Engineer: The site on this target is an awkward mix. It is mostly helical, with a few greasy side chains set among asparagines, glutamines, threonines and acids. A binder has to cover the grease without burying polar groups that lack a partner, and it has to answer the negative charge. The target is the DUF1987 domain-containing protein from Crocinitomix, and the binder is a nanobody. Here are the two chains.

Target sequence: MQFEIKPTLKTPHVLLNNEDGLILIAGISIPEDPYTFYTPFNQELESYFNQSPTKTVFEFKLEYFNTSSTLVIRNILKFLAEKTNNSDILVKWYYEEYDEDMKVAGEEFDTLIKPLNISLIAVKEFK

Starting nanobody: EVQLVESGGGVVQPGGSLRLSCVASRIISSFIVMAWYRQTPGNQRDWLATITSRGVTFYADSVKGRFTVSRDNAKNTVYLQMNSLRPEDTALYYCRDFFGSYWGQGTLVTVSS

The predicted pose of the binder on its target:
Amino acid sequence: MQFEIKPTLKTPHVLLNNEDGLILIAGISIPEDPYTFYTPFNQELESYFNQSPTKTVFEFKLEYFNTSSTLVIRNILKFLAEKTNNSDILVKWYYEEYDEDMKVAGEEFDTLIKPLNISLIAVKEFK
Amino acid sequence: EVQLVESGGGVVQPGGSLRLSCVASRIISSFIVMAWYRQTPGNQRDWLATITSRGVTFYADSVKGRFTVSRDNAKNTVYLQMNSLRPEDTALYYCRDFFGSYWGQGTLVTVSS
Repeated sequence: MQFEIKPTLKTPHVLLNNEDGLILIAGISIPEDPYTFYTPFNQELESYFNQSPTKTVFEFKLEYFNTSSTLVIRNILKFLAEKTNNSDILVKWYYEEYDEDMKVAGEEFDTLIKPLNISLIAVKEFK
Repeated sequence: EVQLVESGGGVVQPGGSLRLSCVASRIISSFIVMAWYRQTPGNQRDWLATITSRGVTFYADSVKGRFTVSRDNAKNTVYLQMNSLRPEDTALYYCRDFFGSYWGQGTLVTVSS
């Protein structure tokens, strides 16, 4: 089964494929109400981990996110960190090579959210 | 330190109604997204309803049309109005401060003839 929120100019593409253990948040996150926007995904993510998945790859391919989205992203990562005892979780934080702010954001999350391992991955540009 | 206290549980006949309350014992900035869950012995907690700081609500299919979540920010309180109760609604009901990762101790609802 697959959960999806299609992207808009202000909100990211969100995918959760529970059969493959693949999760994606990509694009731009500047919703007016990030708590409302992300609530359906947070519930789906909780349901996914209640099924005791063995392996999960979670990719962040964010071109930009505003300050209000930061708290939501942090809590998603904290939730994942709580699940590492029972599941193999790989978080990939992608950033465009020139985007120092996005790189620093990933580094800060990796420092703050243990025991979660966050792999920082530079790319020339997002597709 | 944040504590959440649920109340309003009790014994009710099928078809009856109850209103649950969940009060945060401290003022918290994380009173942003609040949710209700329920649990029967030997099972995981089941999500029922969520309410955001702006009052937008979400419901599990099993309770849509019967349960209503609401909030009173001045009182740091979230409510669950439960109507048309069924025996399968018998459970321990919990509230949750989603972003603070806090749970209450629960309030028992028994629906029986």

Analyst: Numbering runs straight along each chain, not by an antibody scheme. Every structure and binding effect discussed here is calculated; none has been measured. In the starting model, binder F99 covers the greasy patch, touching target Y35, L71, V72 and N75. Binder R96 forms a salt bridge with target E46. The CDR2 loop runs along target T36, T39 and P40, and binder I32 and V33 rest against target Y35. That is the first template.

Engineer: Start in CDR1, with I32Y. The isoleucine sits against target Y35. What does a tyrosine do there?

Analyst: The swap is predicted to be strongly deleterious, so the template stays as it is. The model finds no placement it can trust, so there are no new contacts to read. My inference is that the larger, partly polar ring suits this spot less well than a compact greasy side chain.

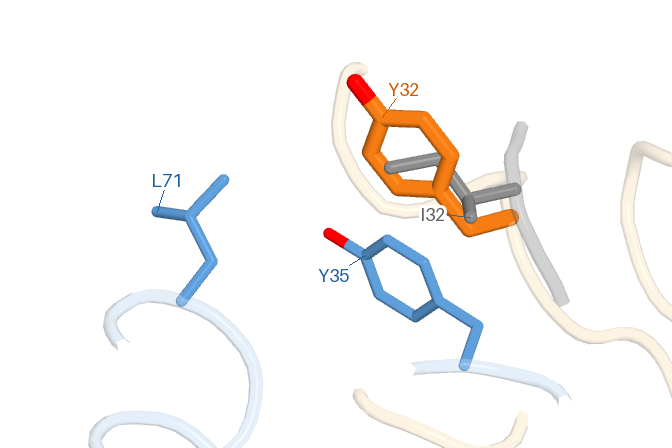
I32Y on the binder, with the old side chain in gray, the new one in orange and target residues Y35 and L71 in blue. The close-ups each come from a single predicted structure, whose polar contacts are dashed; a bond that most other predictions lack is treated as absent in the text.

Engineer: Now CDR3, with S101N. The serine only grazes target E82. Asparagine is longer and carries an amide.

Analyst: Computed binding goes up, and N101 enters the template. The asparagine now hydrogen-bonds to target E82. The likely reason is reach: the longer polar side chain can engage an acid that serine hardly meets.

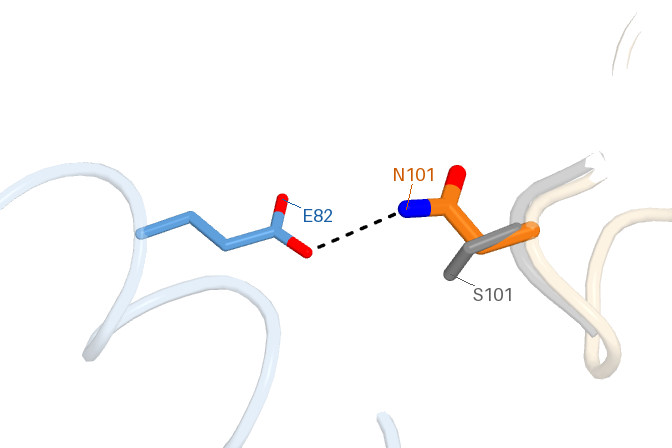
S101N on the binder, beside target residue E82.

Engineer: Back to position 32 with I32H. The template still has isoleucine against target Y35, and histidine would bring a smaller ring than tyrosine, but a polar one.

Analyst: This design is expected to be a much weaker binder, and I32 stays. Again the model offers no dependable pose. Histidine is more polar than isoleucine, which probably costs it beside the ring of Y35, though without a pose that remains a guess.

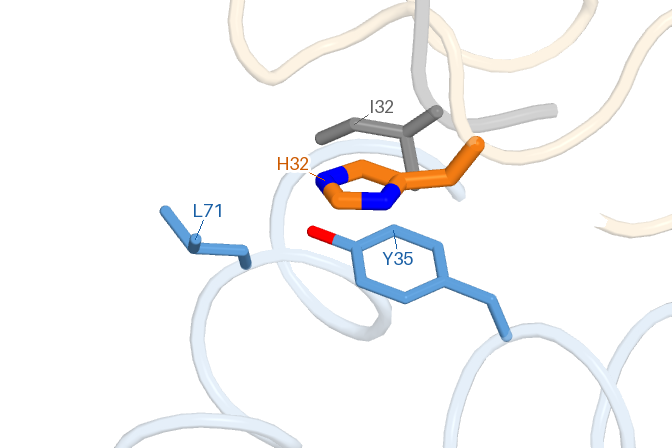
I32H on the binder, with target residues Y35 and L71.

Engineer: Next is a double swap in CDR3, R96T+F99Y. R96 holds the salt bridge to target E46, and F99 covers Y35, L71, V72 and N75. One change removes a charge; the other adds a hydroxyl to a ring.

Analyst: The pair is computed to be highly unfavorable, and the template keeps both old residues. No reliable arrangement comes out of the model. Threonine cannot replace arginine's positive charge opposite E46, which may be the trouble, but this design alone cannot say which swap does the harm.

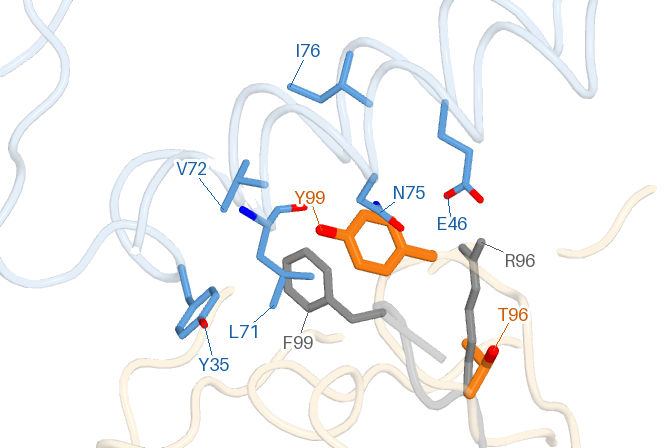
R96T+F99Y on the binder, laid onto the earlier design's pose, with target residues Y35, E46, L71, V72, N75 and I76.

Engineer: Then F98W. The phenylalanine rests on target N42, and tryptophan offers a wider surface.

Analyst: It is predicted to be deleterious, though not as severely as the swaps at position 32, so F98 stays. W98 touches both N42 and E46 on the target, and binder T50 gains a hydrogen bond to target Q43. On paper that is more contact, so the contacts do not explain the drop.

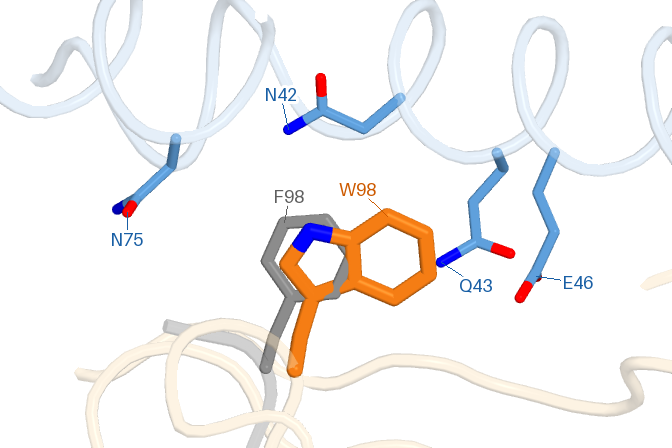
F98W on the binder, with target residues N42, Q43, E46 and N75.

Engineer: Another pair, M34I+F58Y. M34 has no lasting contact with the target, while F58 in CDR2 lies against T39 and P40. What happens when one residue is reshaped and the other gains a hydroxyl?

Analyst: Computed binding goes down sharply, and neither swap is kept. The model does not settle on a credible pose. The added hydroxyl may sit poorly where phenylalanine meets P40, but M34I could equally be at fault, and nothing here separates them.

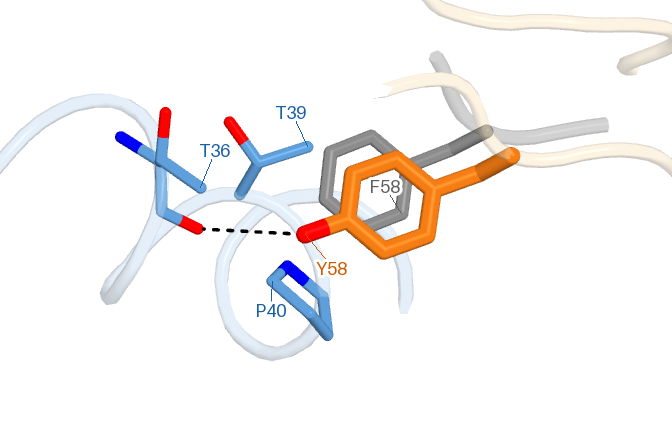
F58Y on the binder, with target residues T36, T39 and P40.

Engineer: Take F99Y by itself, then. The template's F99 still covers Y35, L71, V72 and N75.

Analyst: Alone, the swap is computed to be favorable, and Y99 joins the template. The ring keeps all four contacts and adds a hydrogen bond to target N42, while the bond from binder N101 to target E82 drops out of this model. A ring with a polar end plausibly suits a greasy patch bordered by asparagine. It also means that F99Y is not what sank the earlier pair by itself; suspicion shifts to R96T, or to the combination.

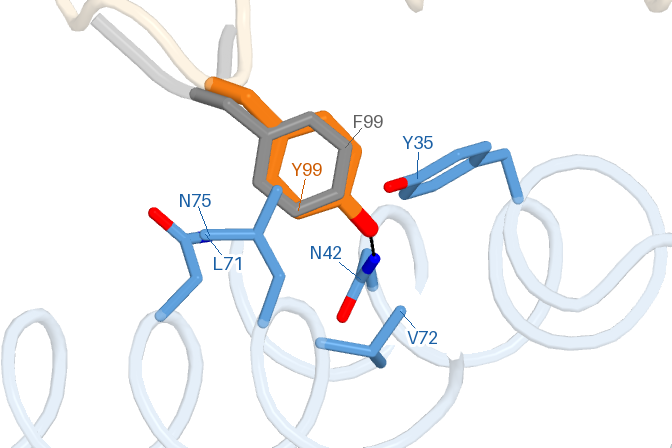
F99Y on the binder, with target residues Y35, N42, L71, V72 and N75.

Engineer: Position 98 again, now F98Q. Phenylalanine sits on target N42, and glutamine could in principle trade hydrogen bonds with an asparagine.

Analyst: The design is expected to be a far weaker binder, and F98 remains. Glutamine makes only slight contact with N42 and N75, the whole pose moves, and binder Q44 loses its hydrogen bond to the backbone of target N50. The likely cause is the loss of a broad aromatic surface, which a flexible amide does not replace.

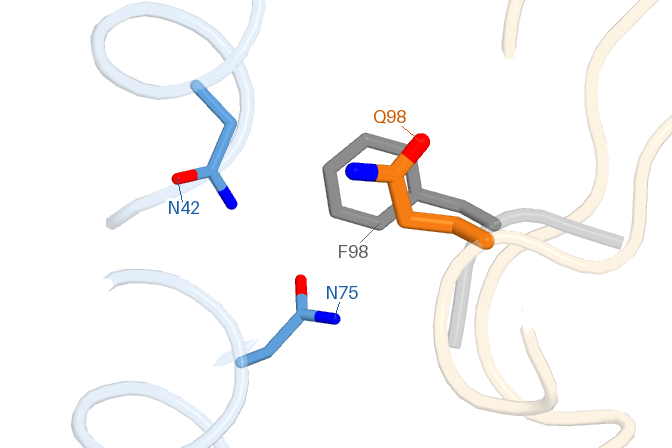
F98Q on the binder, with target residues N42 and N75.

Engineer: Now R54S+F98W. In the template, R54 in CDR2 lies against target D33, and F98 is on N42. This trades a long positive side chain for a short hydroxyl and brings tryptophan back.

Analyst: The pair is predicted to be beneficial, and both swaps go into the template. S54 hydrogen-bonds to target D33 and T36. W98 touches N42 and E46 and also hydrogen-bonds to N75, a bond absent when tryptophan was tried before. Ring area plus a polar edge may suit that mixed surface, but credit cannot be divided: R54S has not been tried alone, and the earlier F98W design also lacked Y99.

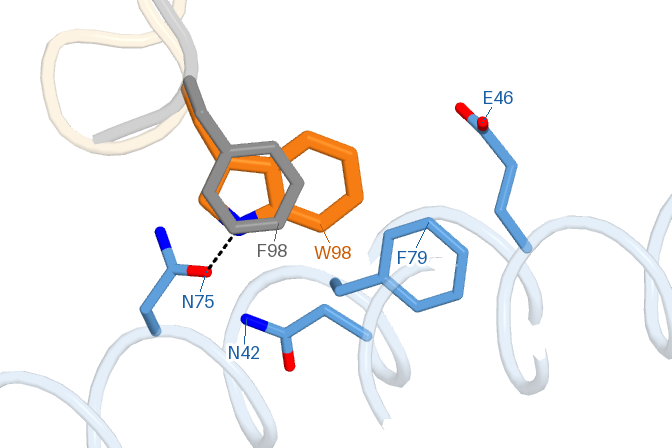
F98W on the binder, from the design that also carries R54S, with target residues N42, E46, N75 and F79.

Engineer: With that template, try Y99L. Y99 touches Y35, L71, V72 and N75 and bonds to N42. Leucine is greasy too, but has no ring and no hydroxyl.

Analyst: Computed binding falls a long way, so Y99 stays. Leucine keeps only the contact with target Y35. Binder W98 also lets go of E46 and loses its hydrogen bond to N75. Greasiness alone seems not to be enough here; the likely loss is the tyrosine's size and polar end together.

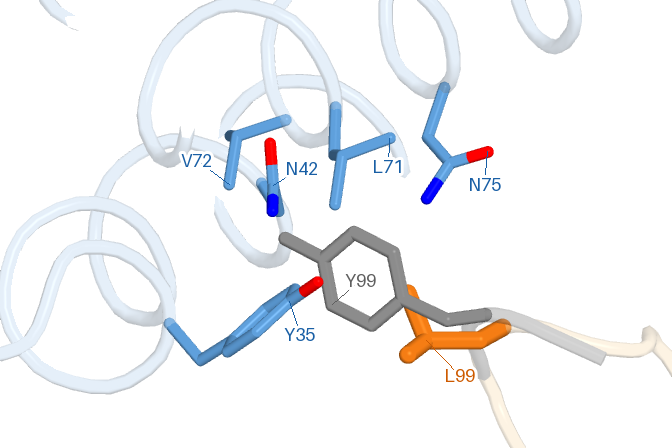
Y99L on the binder, with target residues Y35, N42, L71, V72 and N75.

Engineer: And Y99K? The same set of contacts is at stake, with a long, positively charged chain in place of the ring.

Analyst: It is computed to be very unfavorable, and the tyrosine is kept. The model gives no pose worth reading. Placing a charge against L71 and V72 is probably costly, because neither can offer it a partner.

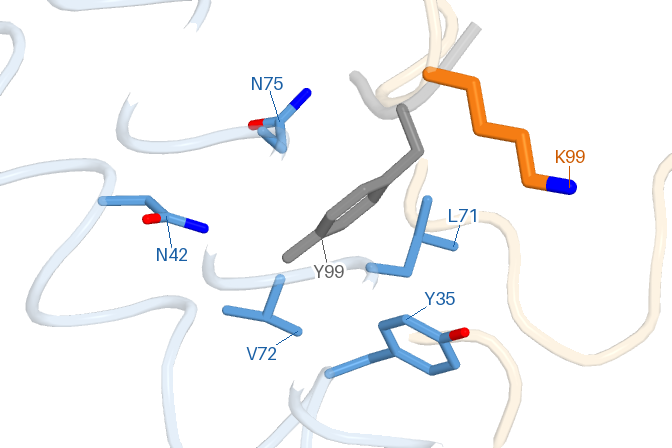
Y99K on the binder, laid onto the earlier design's pose, with target residues Y35, N42, L71, V72 and N75.

Engineer: Move to CDR2 with T52L. T52 both touches target T36 and hydrogen-bonds to it. Leucine gives up the hydroxyl for more greasy surface.

Analyst: The swap is predicted to be strongly deleterious, and T52 stays. Leucine does reach more of the target, meeting Y35, T36 and T39. But the bond to T36 is gone, S54 loses its bonds to D33 and T36, and T50 comes away from T39. The extra greasy contact apparently does not repay the lost polar ones.

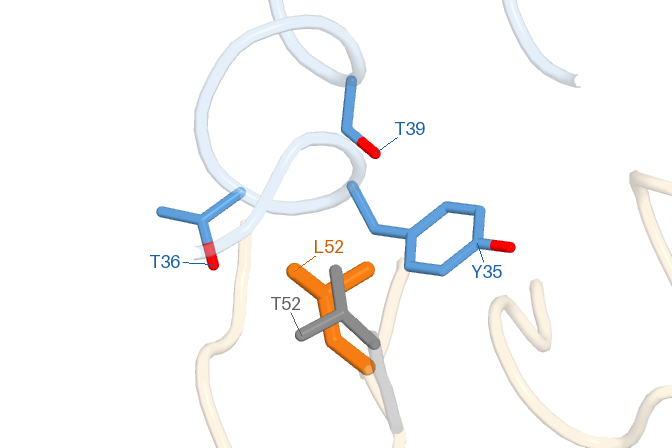
T52L on the binder, with target residues Y35, T36 and T39.

Engineer: Position 32 once more, with I32V. Isoleucine against target Y35 becomes a slightly smaller side chain of the same kind.

Analyst: This one is predicted to be neutral, and the template keeps isoleucine. Valine holds the same contact with Y35. The two side chains are both branched and greasy, which probably explains why the exchange costs so little.

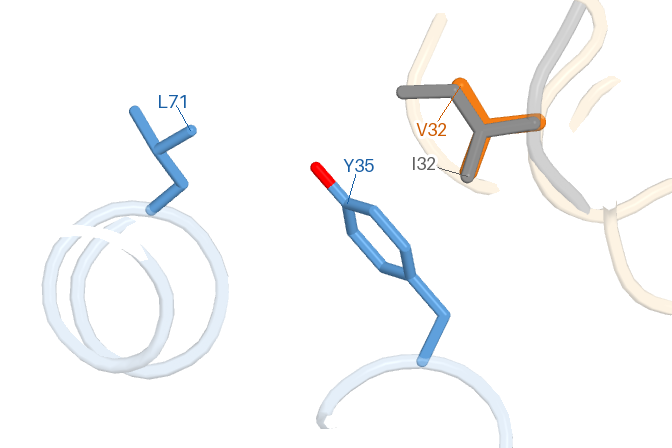
I32V on the binder, with target residues Y35 and L71.

Engineer: Then V56T, also in CDR2. Valine rests on target T36, and threonine has nearly the same shape with a hydroxyl added.

Analyst: No real change is computed, so V56 stays. Threonine sits on T36 just as valine does, and the model shows no new hydrogen bond. With a similar size and the same contact, there is little to shift the balance.

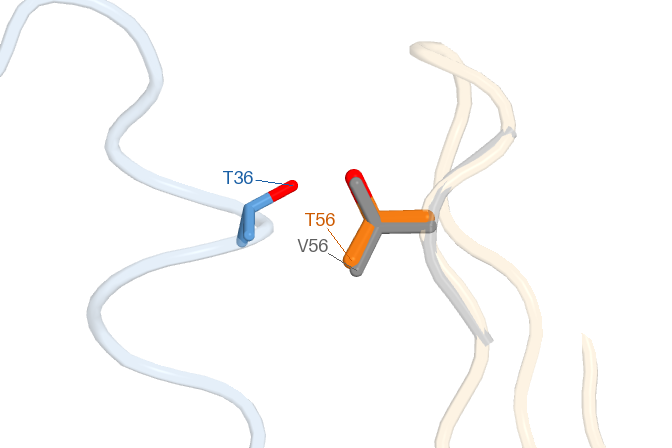
V56T on the binder, with target residue T36.

Engineer: A double next, T52N+N101R. T52 touches and hydrogen-bonds to target T36, and N101 hydrogen-bonds to E82. Asparagine keeps some polarity at 52, and arginine sets a positive charge near an acid.

Analyst: The pair is expected to be a much weaker binder, and both template residues remain. There is no trustworthy pose, so the fate of either bond is unknown. An arginine near E82 looks reasonable on charge alone, so charge does not explain the result, and the two swaps cannot be told apart.

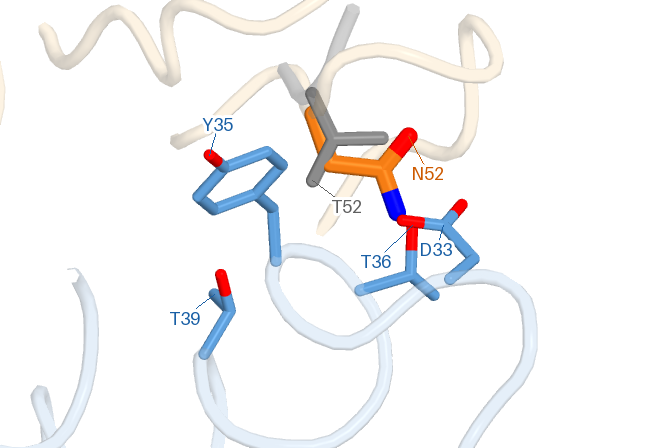
T52N on the binder, from the design that also carries N101R, laid onto the earlier design's pose, with target residues D33, Y35, T36 and T39.

Engineer: Now V56K. The valine on target T36 becomes a long, charged lysine.

Analyst: Computed binding drops steeply, and V56 is retained. Lysine still touches T36, but the binder as a whole shifts on the target. The listed contact does not account for the loss. A longer, charged side chain may simply be harder to fit here than valine or threonine.

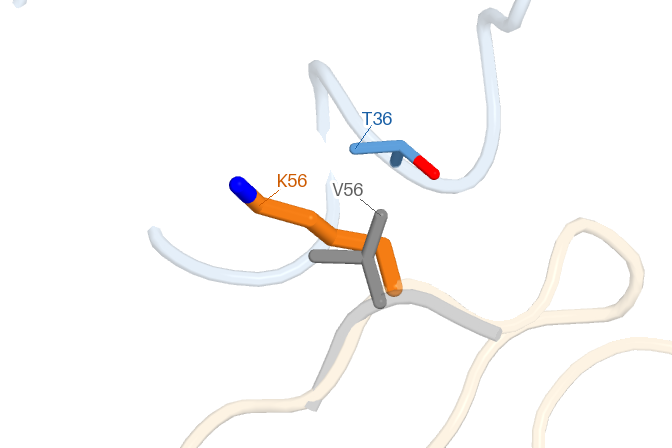
V56K on the binder, with target residue T36.

Engineer: And R96Y? Arginine's salt bridge to target E46 gives way to a neutral ring.

Analyst: It is computed to be highly unfavorable, so R96 stays. Tyrosine hardly meets E46, and W98 loses its hydrogen bond to N75, while T50 gains one to Q43. The probable reason is the missing positive charge, which would also fit the poor result for the pair containing R96T.

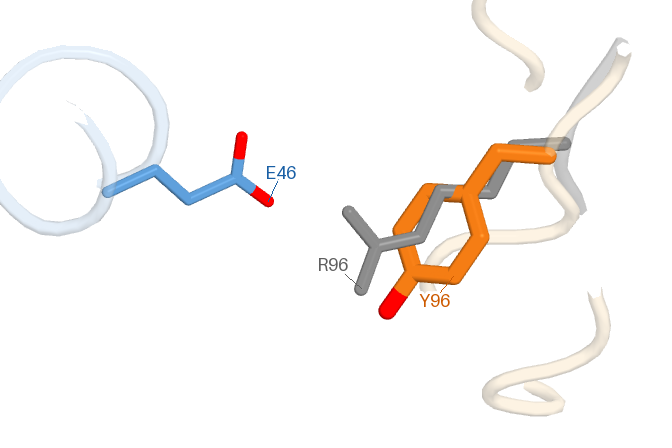
R96Y on the binder, with target residue E46.

Engineer: So which design stands at the end?

Analyst: The one carrying S101N, F99Y, R54S and F98W. It is expected to be a far stronger binder than the starting nanobody, and the model is confident of its interface, in which N101 again hydrogen-bonds to target E82.

Final nanobody: EVQLVESGGGVVQPGGSLRLSCVASRIISSFIVMAWYRQTPGNQRDWLATITSSGVTFYADSVKGRFTVSRDNAKNTVYLQMNSLRPEDTALYYCRDWYGNYWGQGTLVTVSS

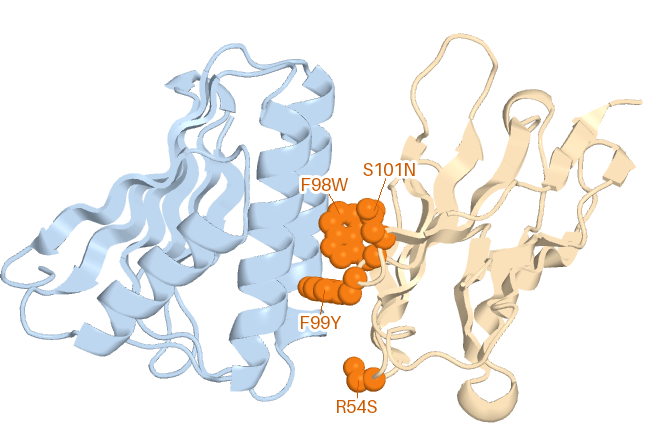
The whole final complex, with the target in pale blue, the binder in pale orange and the side chains that differ from the start as orange spheres.

Engineer: What does this target want from a binder?

Analyst: The predictions favor a CDR3 that does most of the work. Position 99 wants an aromatic ring with a polar end, to cover Y35, L71, V72 and N75 while bonding to N42; tyrosine is predicted to beat phenylalanine, and leucine and lysine both fail in the model. Position 96 wants arginine's positive charge facing E46. Position 101 favors asparagine over serine, for E82.

Position 98 needs an aromatic, since glutamine does badly. Tryptophan is favored only in the design that also has S54 and Y99, so treat it as dependent on its surroundings.

Engineer: And the other loops?

Analyst: At 32, a compact greasy side chain suits Y35: isoleucine and valine are predicted to be equivalent, while tyrosine and histidine are poor. At 52, keep threonine for T36; leucine costs a lot, and asparagine has been seen only in a failed pair. At 54, serine looks good beside D33 and T36, but it arrived with W98. Position 56 accepts valine or threonine, not lysine. F58 is best left alone, though its tyrosine version was never separated from M34I.

The things to avoid are charge on the greasy patch, loss of the positive charge opposite E46, and greasy bulk that costs CDR2 its hydrogen bonds. A longer contact list is not proof of a better design, as the first tryptophan at 98 shows.